# Side-chain substitutions in a minibinder for a LytTR family regulator

The target was a LytTR family transcriptional regulator from Bacillota, possibly a single domain of it: MKIDIDINEDYQETTITIKSPEMTSEIIELMEKIKGTKNKSIIGNYNQKIYILNPEDILVFYSKEQKVFADTIDGTYEVKQKLYELEDELKLLSFVRISKFAIANINKIKDIEMFFNGSLVVNFINGKQETISRRYVQKVKEYIGIGGK

The starting design was a minibinder of 88 residues: SYIIFWKADGLKSGTYPGILTYTLANGETKTVDATAEIFYEPGENDAEARVVVDLPDAEGNEIKEVSLVIDTEDGVTLTEPDTLSPVN

Backbone model:
């Protein structure tokens, strides 16, 4: 892979151009690394204070009483985004919608427990639980790769 | 506790008082007060209703039936939940 860097004070923004005869796994991995090094911040509100949340620390976003909250390793914060906006903003990260009420960070899941009636319960590393609703089971399985190789 | 989901397509988003009725394997029917949340994504017509509730005497027993009457503008009964999960 050849890397050329062109620095000029007249440029208004930094751009990255990838030239390749075909799409390869190397290109996909590079794009994921670039996206992963982008500093995505989520603004949380608690007790009249504003917090800058790192997505890596968020276990789950959830809706309650028409408000959206982020559960983190350090506490729970209200966020201004609606769940569908968060789903779109975070679609290239480790977040997956698990119900109309919740988006889970798969990197914070300890395990997923399956019950006899087919229910799937997500156990997070901090002991909190969420349920995957039936409408989202296939999407979650495909995202995690446990059912749709 | 239990987390219970229903399809709620066509219902208005909101938080509603409701009464949940459940039947145990021994045939006994019980009721509890519940708060139902109905939520959907903007631009879609599909919705879910969720209840998180303690169900007395349900531990160690199979729950045969569950229904929920919610106090919406038109009064709605939801039967046969899509998801019924015990949780801590």
């Amino acid at each position: 892979m050849k890397i050329d860097i062109d620095i000029n004070e007249d440029y208004q923004e930094t751009t990255i151009t990838i030239k390749s005869p075909e799409m390869t796994s190397e290109i996909i991995e590079l794009m994921e690394k670039i996206k992963g090094t982008k500093n995505k911040s989520i603004i949380g509100n608690y007790n009249q204070k504003i917090y800058i949340l790192n997505p890596e620390d968020i276990l789950v976003f959830y809706s309650k009483e028409q408000k959206v909250f982020a559960d983190t390793i350090d506490g729970t914060y209200e966020v201004k985004q609606k769940l569908y906006e968060l789903e779109d903003e975070l679609k290239l990260l480790s977040f997956v919608r698990i119900s109309k009420f919740a988006i889970a960070n798969i990197n914070k899941i300890k395990d997923i427990e399956m019950f006899f009636n087919g229910s799937l319960v997500v156990n997070f590393i901090n002991g909190k639980q969420e349920t995957i609703s039936r409408r989202y089971v296939q999407k979650v399985k495909e995202y995690i790769g446990i059912g749709g190789k | 506790s239990y987390i219970i989901f229903w399809k709620a397509d066509g219902l208005k988003s909101g938080t509603y008082p409701g009464i949940l009725t459940y039947t145990l394997a021994n045939g006994e029917t019980k009721t509890v007060d519940a708060t139902a949340e109905i939520f959907y994504e903007p631009g879609e017509n599909d919705a879910e209703a969720r209840v998180v509730v303690d169900l007395p005497d349900a531990e160690g027993n199979e729950i045969k039936e569950v229904s929920l009457v919610i106090d919406t503008e038109d009064g709605v009964t939801l039967t046969e939940p899509d998801t019924l999960s015990p949780v801590n």

The target site combined an aromatic side chain, Phe101, with the basic residues Arg97, Lys100, Arg134 and Arg135, and was flanked by a polar stretch from Ser63 to Gln66. Binder Phe5 and Phe39 lay against Phe101, acidic binder loops formed salt bridges with the basic surface, and the binder's last strand ran along target residues including Phe115, Ser119 and Gln129.

All structures and effects on binding described here, however credible, were computed and not measured. Each candidate was made from the best design so far, called the reference, and compared with it. Substitutions were carried forward only when a candidate became the new reference.

## Target Phe101 and the neighbouring basic residues

The first candidate changed binder Ala8 to Lys, Asp9 to Asn and Glu37 to Arg. It underperformed the reference by a wide margin in silico and had no reliable bound structure. Ala8 had made no lasting contact, but its loop neighbour Asp9 had formed a salt bridge with target Arg135. Glu37 had rested against target Lys64 and Phe101 and hydrogen-bonded to the Glu65 backbone. Every substitution made the binder more positive, which probably suited this basic site poorly.

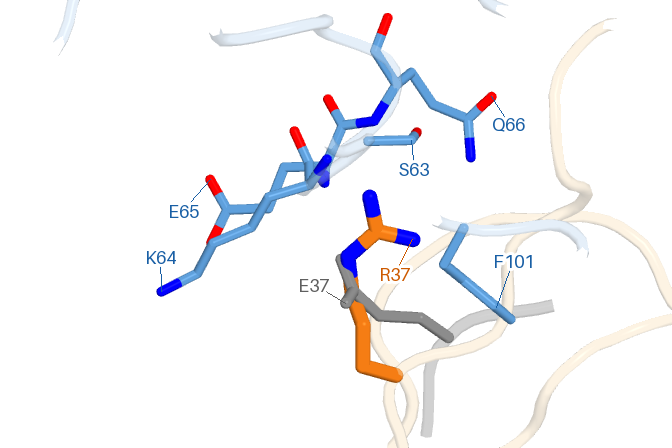
Binder Glu37 to Arg, with the old side chain gray, the new one orange, and target residues including Lys64, Glu65 and Phe101 blue. These views use one predicted model apiece and draw its polar contacts as dashes; only those that persist from model to model count as bonds in the text.

Changing binder Phe5 to Trp and Ile38 to Val also produced a candidate that fell far behind, and its position on the target was uncertain. Phe5, in the first strand, had fitted against target Ser99, Phe101, Thr131 and Ser133, whereas Ile38 had only grazed the target. The larger indole ring may have crowded this space.

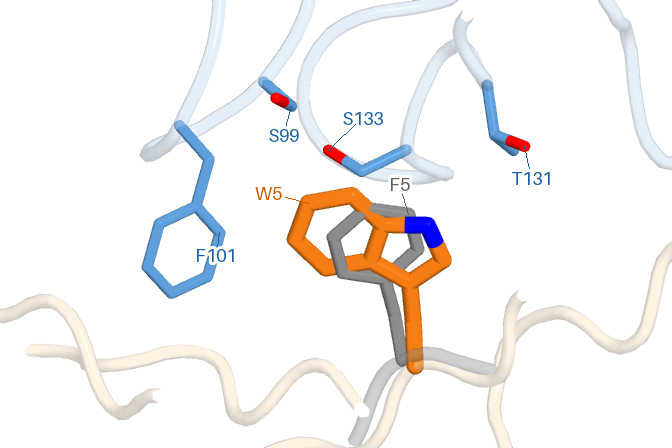
Binder Phe5 to Trp, with target Ser99, Phe101, Thr131 and Ser133.

A candidate combining Phe5 to Asn, Glu48 to Thr and Arg50 to Leu underperformed heavily. In the binder's fourth strand, Glu48 had hydrogen-bonded to target Ser133 and the Lys100 backbone, while Arg50 had reached the target Ser63 backbone and covered Phe101. No dependable complex emerged, perhaps because these polar groups and the Phe5 ring were removed together.

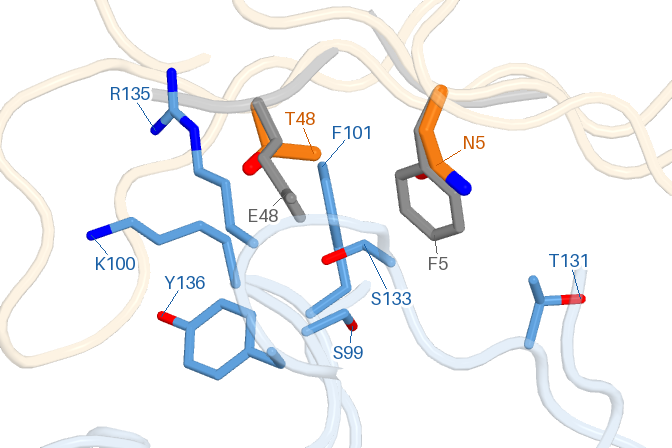
Binder Glu48 to Thr and Phe5 to Asn, near target Lys100, Phe101 and Ser133.

With Glu48 to Asn and Leu84 to Asn, the binder ranked far below the reference and could not be placed with confidence. Leu84 had bonded to target Asn117 and Ser119 through its backbone, which Asn could also supply. Loss of the Glu48 carboxylate beside target Lys100 was therefore the likelier cause.

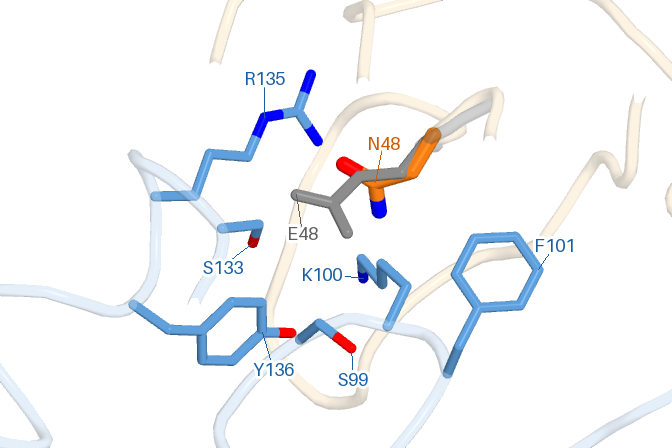
Binder Glu48 to Asn, beside target Lys100, Ser133 and Arg135.

Binder Glu48 to Asp and Leu84 to Ala performed about level with the reference, which was retained. Asp48 gave up the hydrogen bonds of Glu48 but stayed against target Lys100 and formed a salt bridge with Arg135. Ala84 kept the backbone bond to target Ser119, though not to Asn117. Set beside the previous candidate, this suggested that negative charge at position 48 mattered more than length.

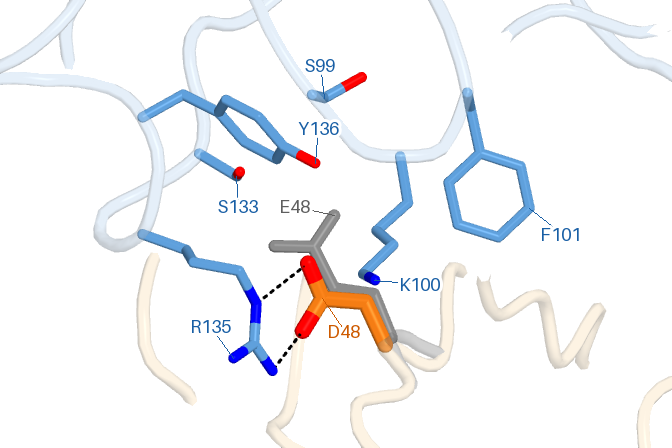
Binder Glu48 to Asp, with target Lys100, Ser133 and Arg135.

## Binder loops and adjoining strands

The next candidate carried Ser13 to Pro, Ala49 to Glu and Val87 to Ile, and it greatly underperformed in silico. Binder Ser13 and Ala49 had only brushed target Gln66 and Phe101, respectively, and Val87 had sat against target Val121 and Gln129. With no trustworthy model of the new complex, these contacts did not explain the size of the loss.

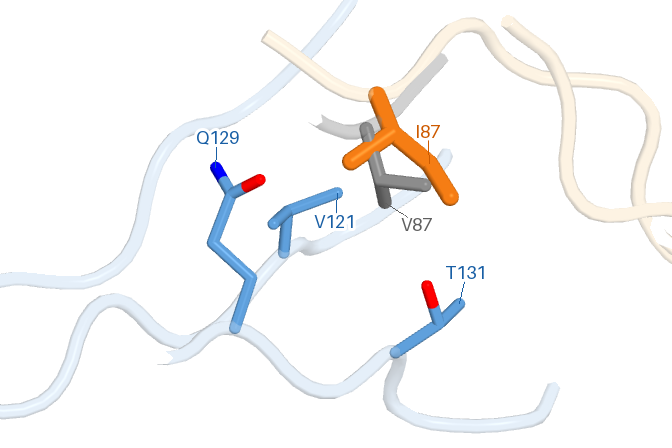
Binder Val87 to Ile, with target Val121, Gln129 and Thr131.

Pairing Lys7 to Gln with Glu37 to Arg left the binder far behind the reference and without a well-defined binding mode. Lys7 had made only marginal contact with target Arg135. Suspicion thus fell on Arg37, which reversed a charge next to target Lys64, although it was never tested alone.

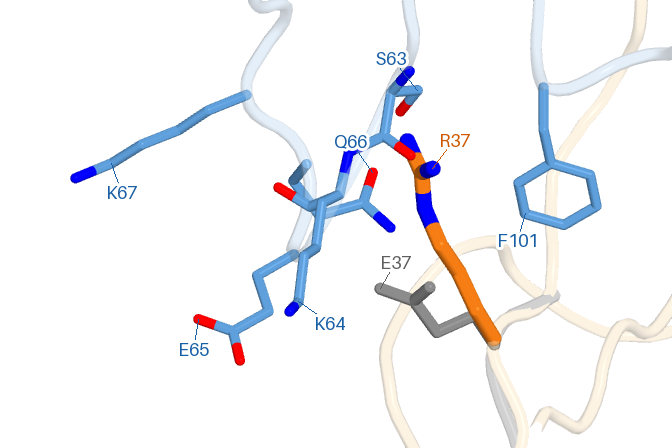
Binder Glu37 to Arg, near target Lys64, Glu65, Lys67 and Phe101.

The binder loop substitutions Asp9 to Asn and Pro42 to Gln underperformed severely, and the predicted placement was unreliable. The first removed the charge that had paired with target Arg135. The second replaced a rigid ring that had leaned on target Tyr84 and may have shaped its own loop. Either could have been responsible.

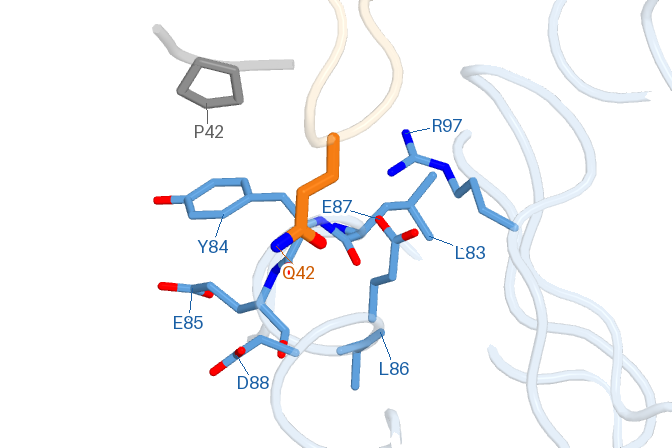
Binder Pro42 to Gln, near target Tyr84, Glu87 and Arg97.

Ala8 to Asp, Glu48 to Asn and Asn88 to Thr together caused a large drop, with no convincing complex. Binder Ala8 had lacked a stable partner, and Asn88 had bonded to target Gln129 through its backbone. The neutral residue at position 48 was again the main suspect, and a new acid at position 8 evidently did not compensate.

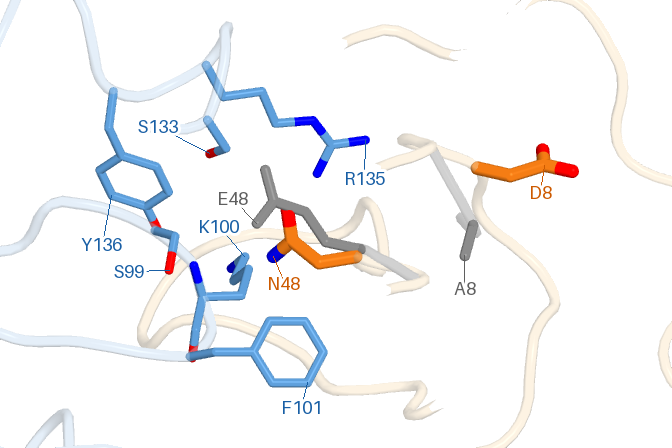
Binder Glu48 to Asn and Ala8 to Asp, with target Lys100, Ser133 and Arg135.

## The target edge from Ser63 to Gln66

In the binder's third strand, Glu37 to Asp and Phe39 to Glu outperformed the reference by a wide margin in silico, and this candidate became the new reference. Phe39 had lain against target Ser63, Lys100 and Phe101. Glu39 still touched Phe101 but also hydrogen-bonded to Ser63 and Gln66. Asp37 lost contact with target Lys64 while keeping Phe101 and the Glu65 backbone bond. Nearby, binder Gly14 gained a backbone bond to target Gln66, and binder Thr15 met Glu65. A polar residue at position 39 appeared to satisfy this edge better than a ring, although the substitutions were not separated.

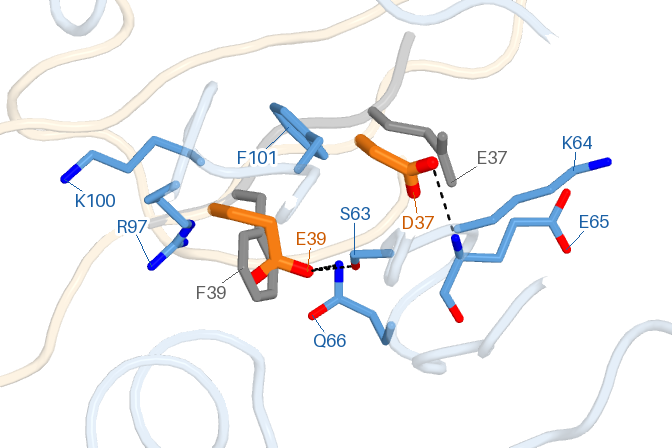
Binder Phe39 to Glu and Glu37 to Asp, with target Ser63, Glu65, Gln66 and Phe101.

## The surface around target Thr131

A candidate with Glu41 to Tyr, Asp82 to Tyr and Ser85 to Gln underperformed sharply. Binder Tyr41 reached target Tyr84 at the cost of the salt bridge to Arg97, and binder Tyr82 lost the backbone bond to target Arg134. Gln85 spread beyond target Ser119 and Thr131 to Phe115, Asn117 and Val121, but its binder neighbours Thr83, Leu84 and Pro86 all lost contacts. The added bulk may have unseated the last strand.

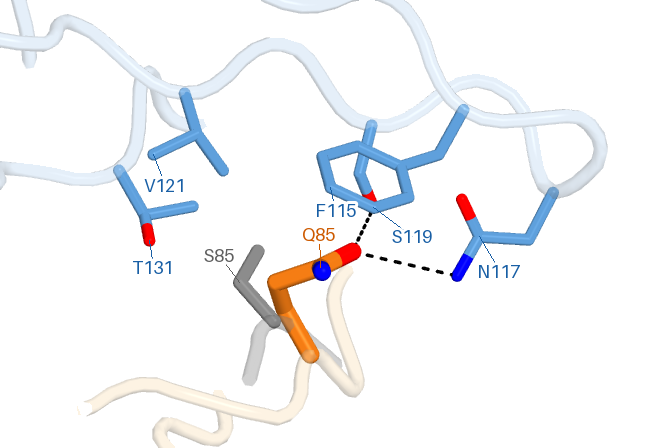
Binder Ser85 to Gln, with target Phe115, Asn117, Ser119, Val121 and Thr131.

Binder Phe5 to Val and Tyr40 to Ser outperformed the reference, and both were carried forward. Val5 only skimmed target Thr131 and Ser133, giving up the packing of Phe5, and Ser40 lost a faint contact with target Lys100. Elsewhere, binder Glu39 settled against target Lys100 and binder Glu48 against Phe101, while binder Arg50 exchanged its Ser63 backbone bond for a salt bridge with target Glu130. The smaller side chains may have helped indirectly by making room for their neighbours.

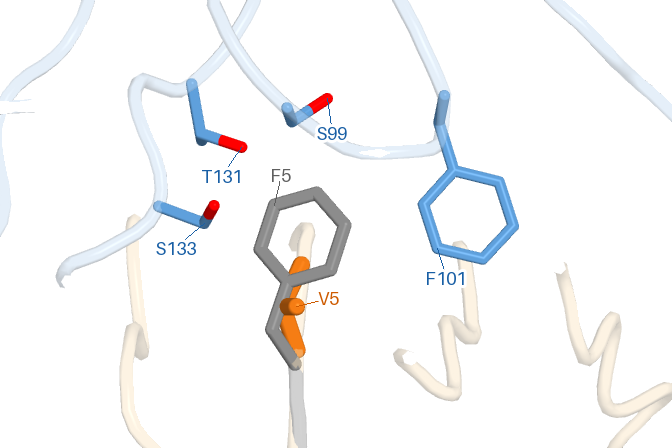
Binder Phe5 to Val, with target Ser99, Phe101, Thr131 and Ser133.

## Contacts surrounding target Lys100

Changing binder Asp9 to Glu and Glu48 to Lys gave a far poorer result and no credible bound arrangement. In the reference, both original acids had formed salt bridges with target Arg135. Glu9 preserved its charge, so repulsion of Lys48 by target Lys100 and Arg135 was the more plausible explanation.

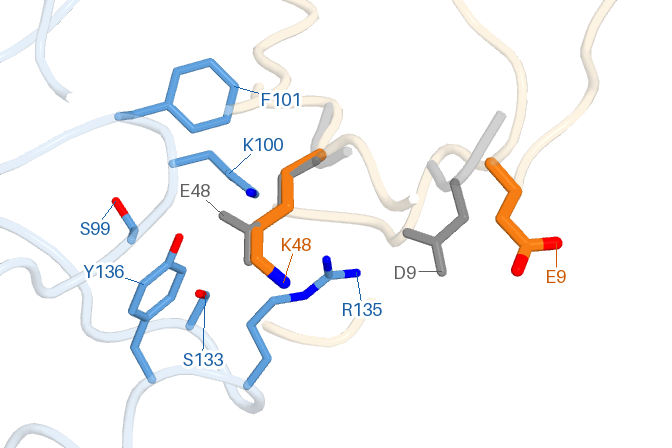
Binder Glu48 to Lys and Asp9 to Glu, near target Lys100 and Arg135.

The combination of Glu39 to Gln, Ala49 to Phe and Asn88 to Val strongly underperformed in silico, leaving the binder's placement unresolved. Gln could in principle have kept the hydrogen bonds to target Ser63 and Gln66, and Val the backbone bond to target Gln129. A large ring at position 49, where Ala had scarcely reached target Phe101, may have disturbed the fold or the interface.

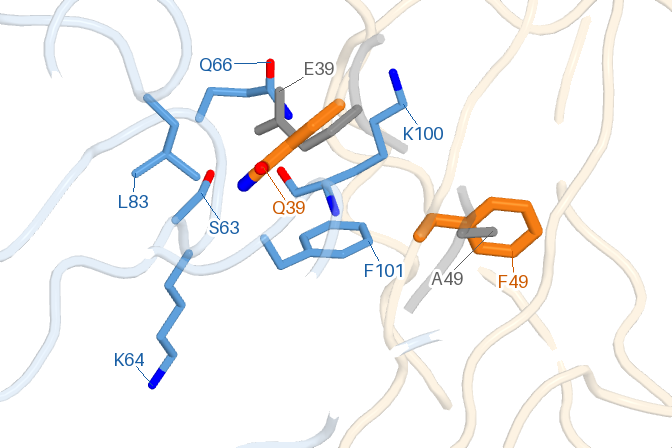
Binder Glu39 to Gln and Ala49 to Phe, with target Ser63, Gln66 and Phe101.

Binder Asp37 to Asn with Pro42 to Lys fell far short of the reference. Asn37 preserved the contacts with target Glu65 and Phe101, but Lys42 lost the packing on target Tyr84, and binder Glu39 no longer bonded to Gln66. Both these losses and the more positive charge could have contributed.

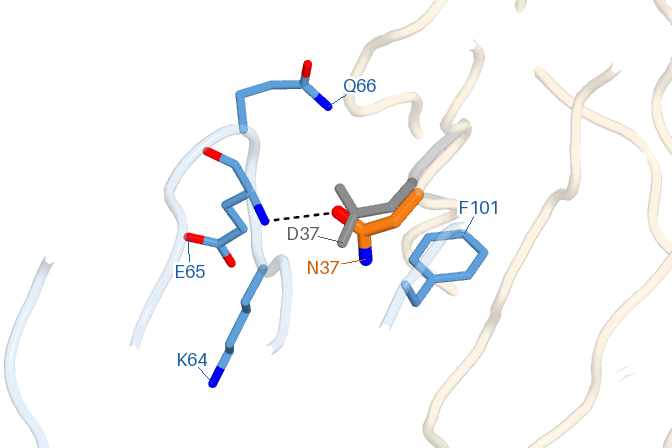
Binder Asp37 to Asn, with target Lys64, Glu65, Gln66 and Phe101.

## The binder's last strand

Asp82 to Asn and Leu84 to Ile roughly matched the reference in silico and were not kept. Binder residue 82 retained its packing and backbone bond with target Arg134, and residue 84 its backbone bonds to target Asn117 and Ser119. Reliance on the main chain probably explained why these similarly sized replacements made little difference.

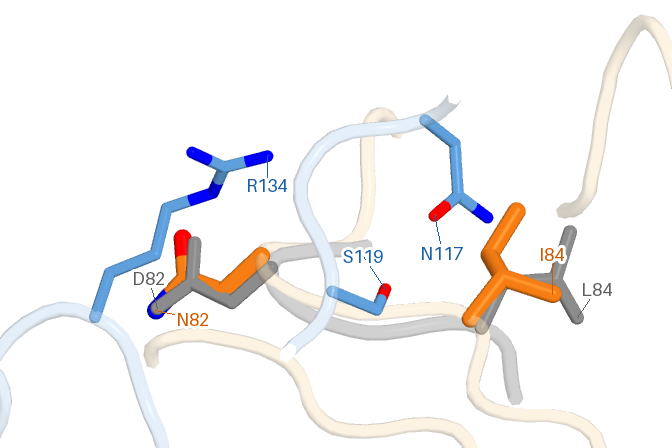
Binder Leu84 to Ile and Asp82 to Asn, with target Asn117, Ser119 and Arg134.

## Across the site from target Gln66 to Tyr136

A candidate bearing Lys7 to Trp, Thr15 to Leu and Glu39 to Asn outperformed the reference and replaced it. Where binder Lys7 had hardly met target Arg135, Trp7 lay against Lys100, Ser133, Arg135 and Tyr136. Binder Leu15 extended the packing on target Glu65 to Gln66. Asn39 kept the hydrogen bonds to target Ser63 and Gln66 and also bonded to the Lys100 backbone, consistent with an amide's ability to both donate and accept. Broader packing and added hydrogen bonding may each have helped.

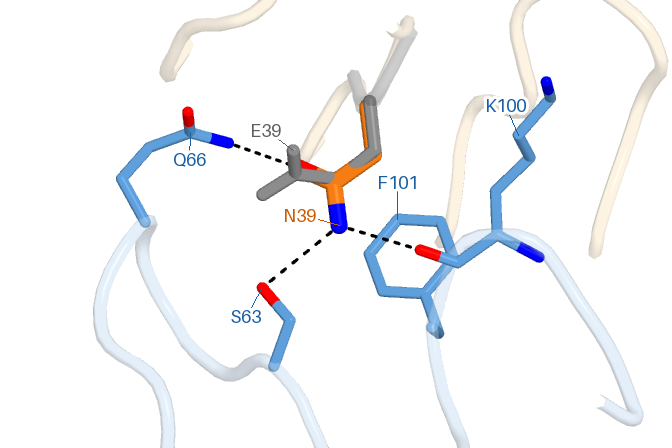
Binder Glu39 to Asn, with target Ser63, Gln66, Lys100 and Phe101.

Binder Ser13 to Gly and Asn39 to Arg underperformed by a large margin. Gly13 lost only a slight contact with target Gln66. Arg39 still hydrogen-bonded to target Ser63, but no longer to Gln66 or the Lys100 backbone. Binder Gly14 also lost its bond to Gln66, and Trp7 its contact with target Lys100 and Tyr136. A long, positive side chain seemed to fit poorly here, though a more flexible loop could have added to the effect.

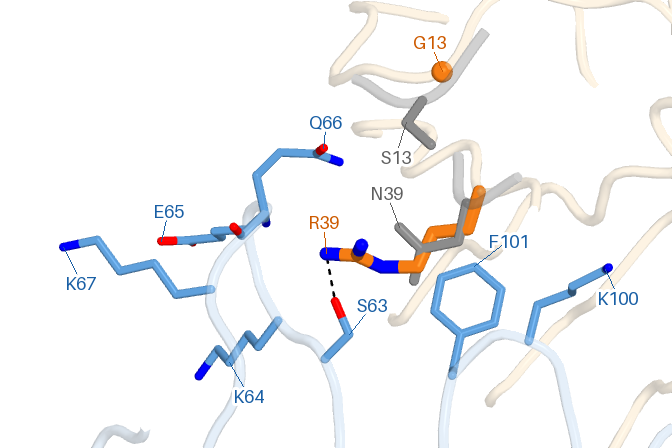
Binder Asn39 to Arg and Ser13 to Gly, near target Ser63, Gln66 and Lys100.

## The interface as a whole

The best design carried Phe5 to Val, Lys7 to Trp, Thr15 to Leu, Glu37 to Asp, Phe39 to Asn and Tyr40 to Ser, and it far outperformed the starting design in silico.

Its sequence was: SYIIVWWADGLKSGLYPGILTYTLANGETKTVDATADINSEPGENDAEARVVVDLPDAEGNEIKEVSLVIDTEDGVTLTEPDTLSPVN

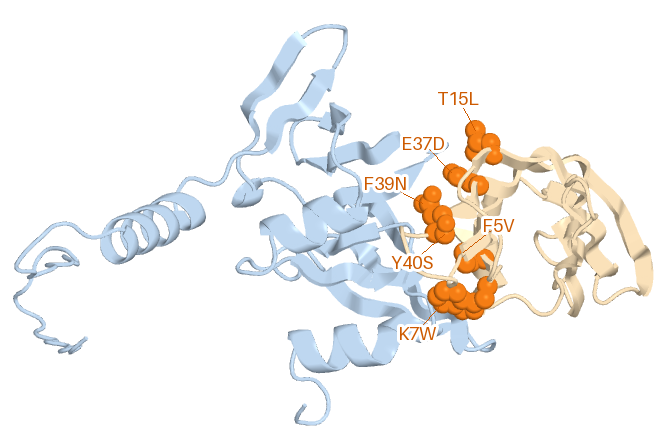
The final complex, with the target pale blue, the binder pale orange, and side chains that differ from the start as orange spheres.

Because every candidate combined substitutions, preferences at single positions remained inferences. The predictions favored an acidic binder face, with Asp9 and Asp46 paired to target Arg135, Glu41 to Arg97 and Lys100, and Glu44 to Lys100. They also favored Glu or Asp at binder position 48. Along the polar edge, they preferred Asp37 and a compact hydrogen-bonding residue at position 39, Asn in the best design.

Favored packing came from binder Trp7 near target Tyr136, Leu15 on Glu65 and Gln66, Pro42 on Tyr84, and Arg50 on Phe101, accompanied by a small nonpolar residue at position 5. Binder positions 84 and 88 contributed mainly through backbone bonds. The predictions disfavored combinations that put positive charge at binder positions 37, 39, 42 or 48, neutralized the acids at 9, 37 or 48, replaced Pro42, or added bulk at 5, 49, 82 or 85.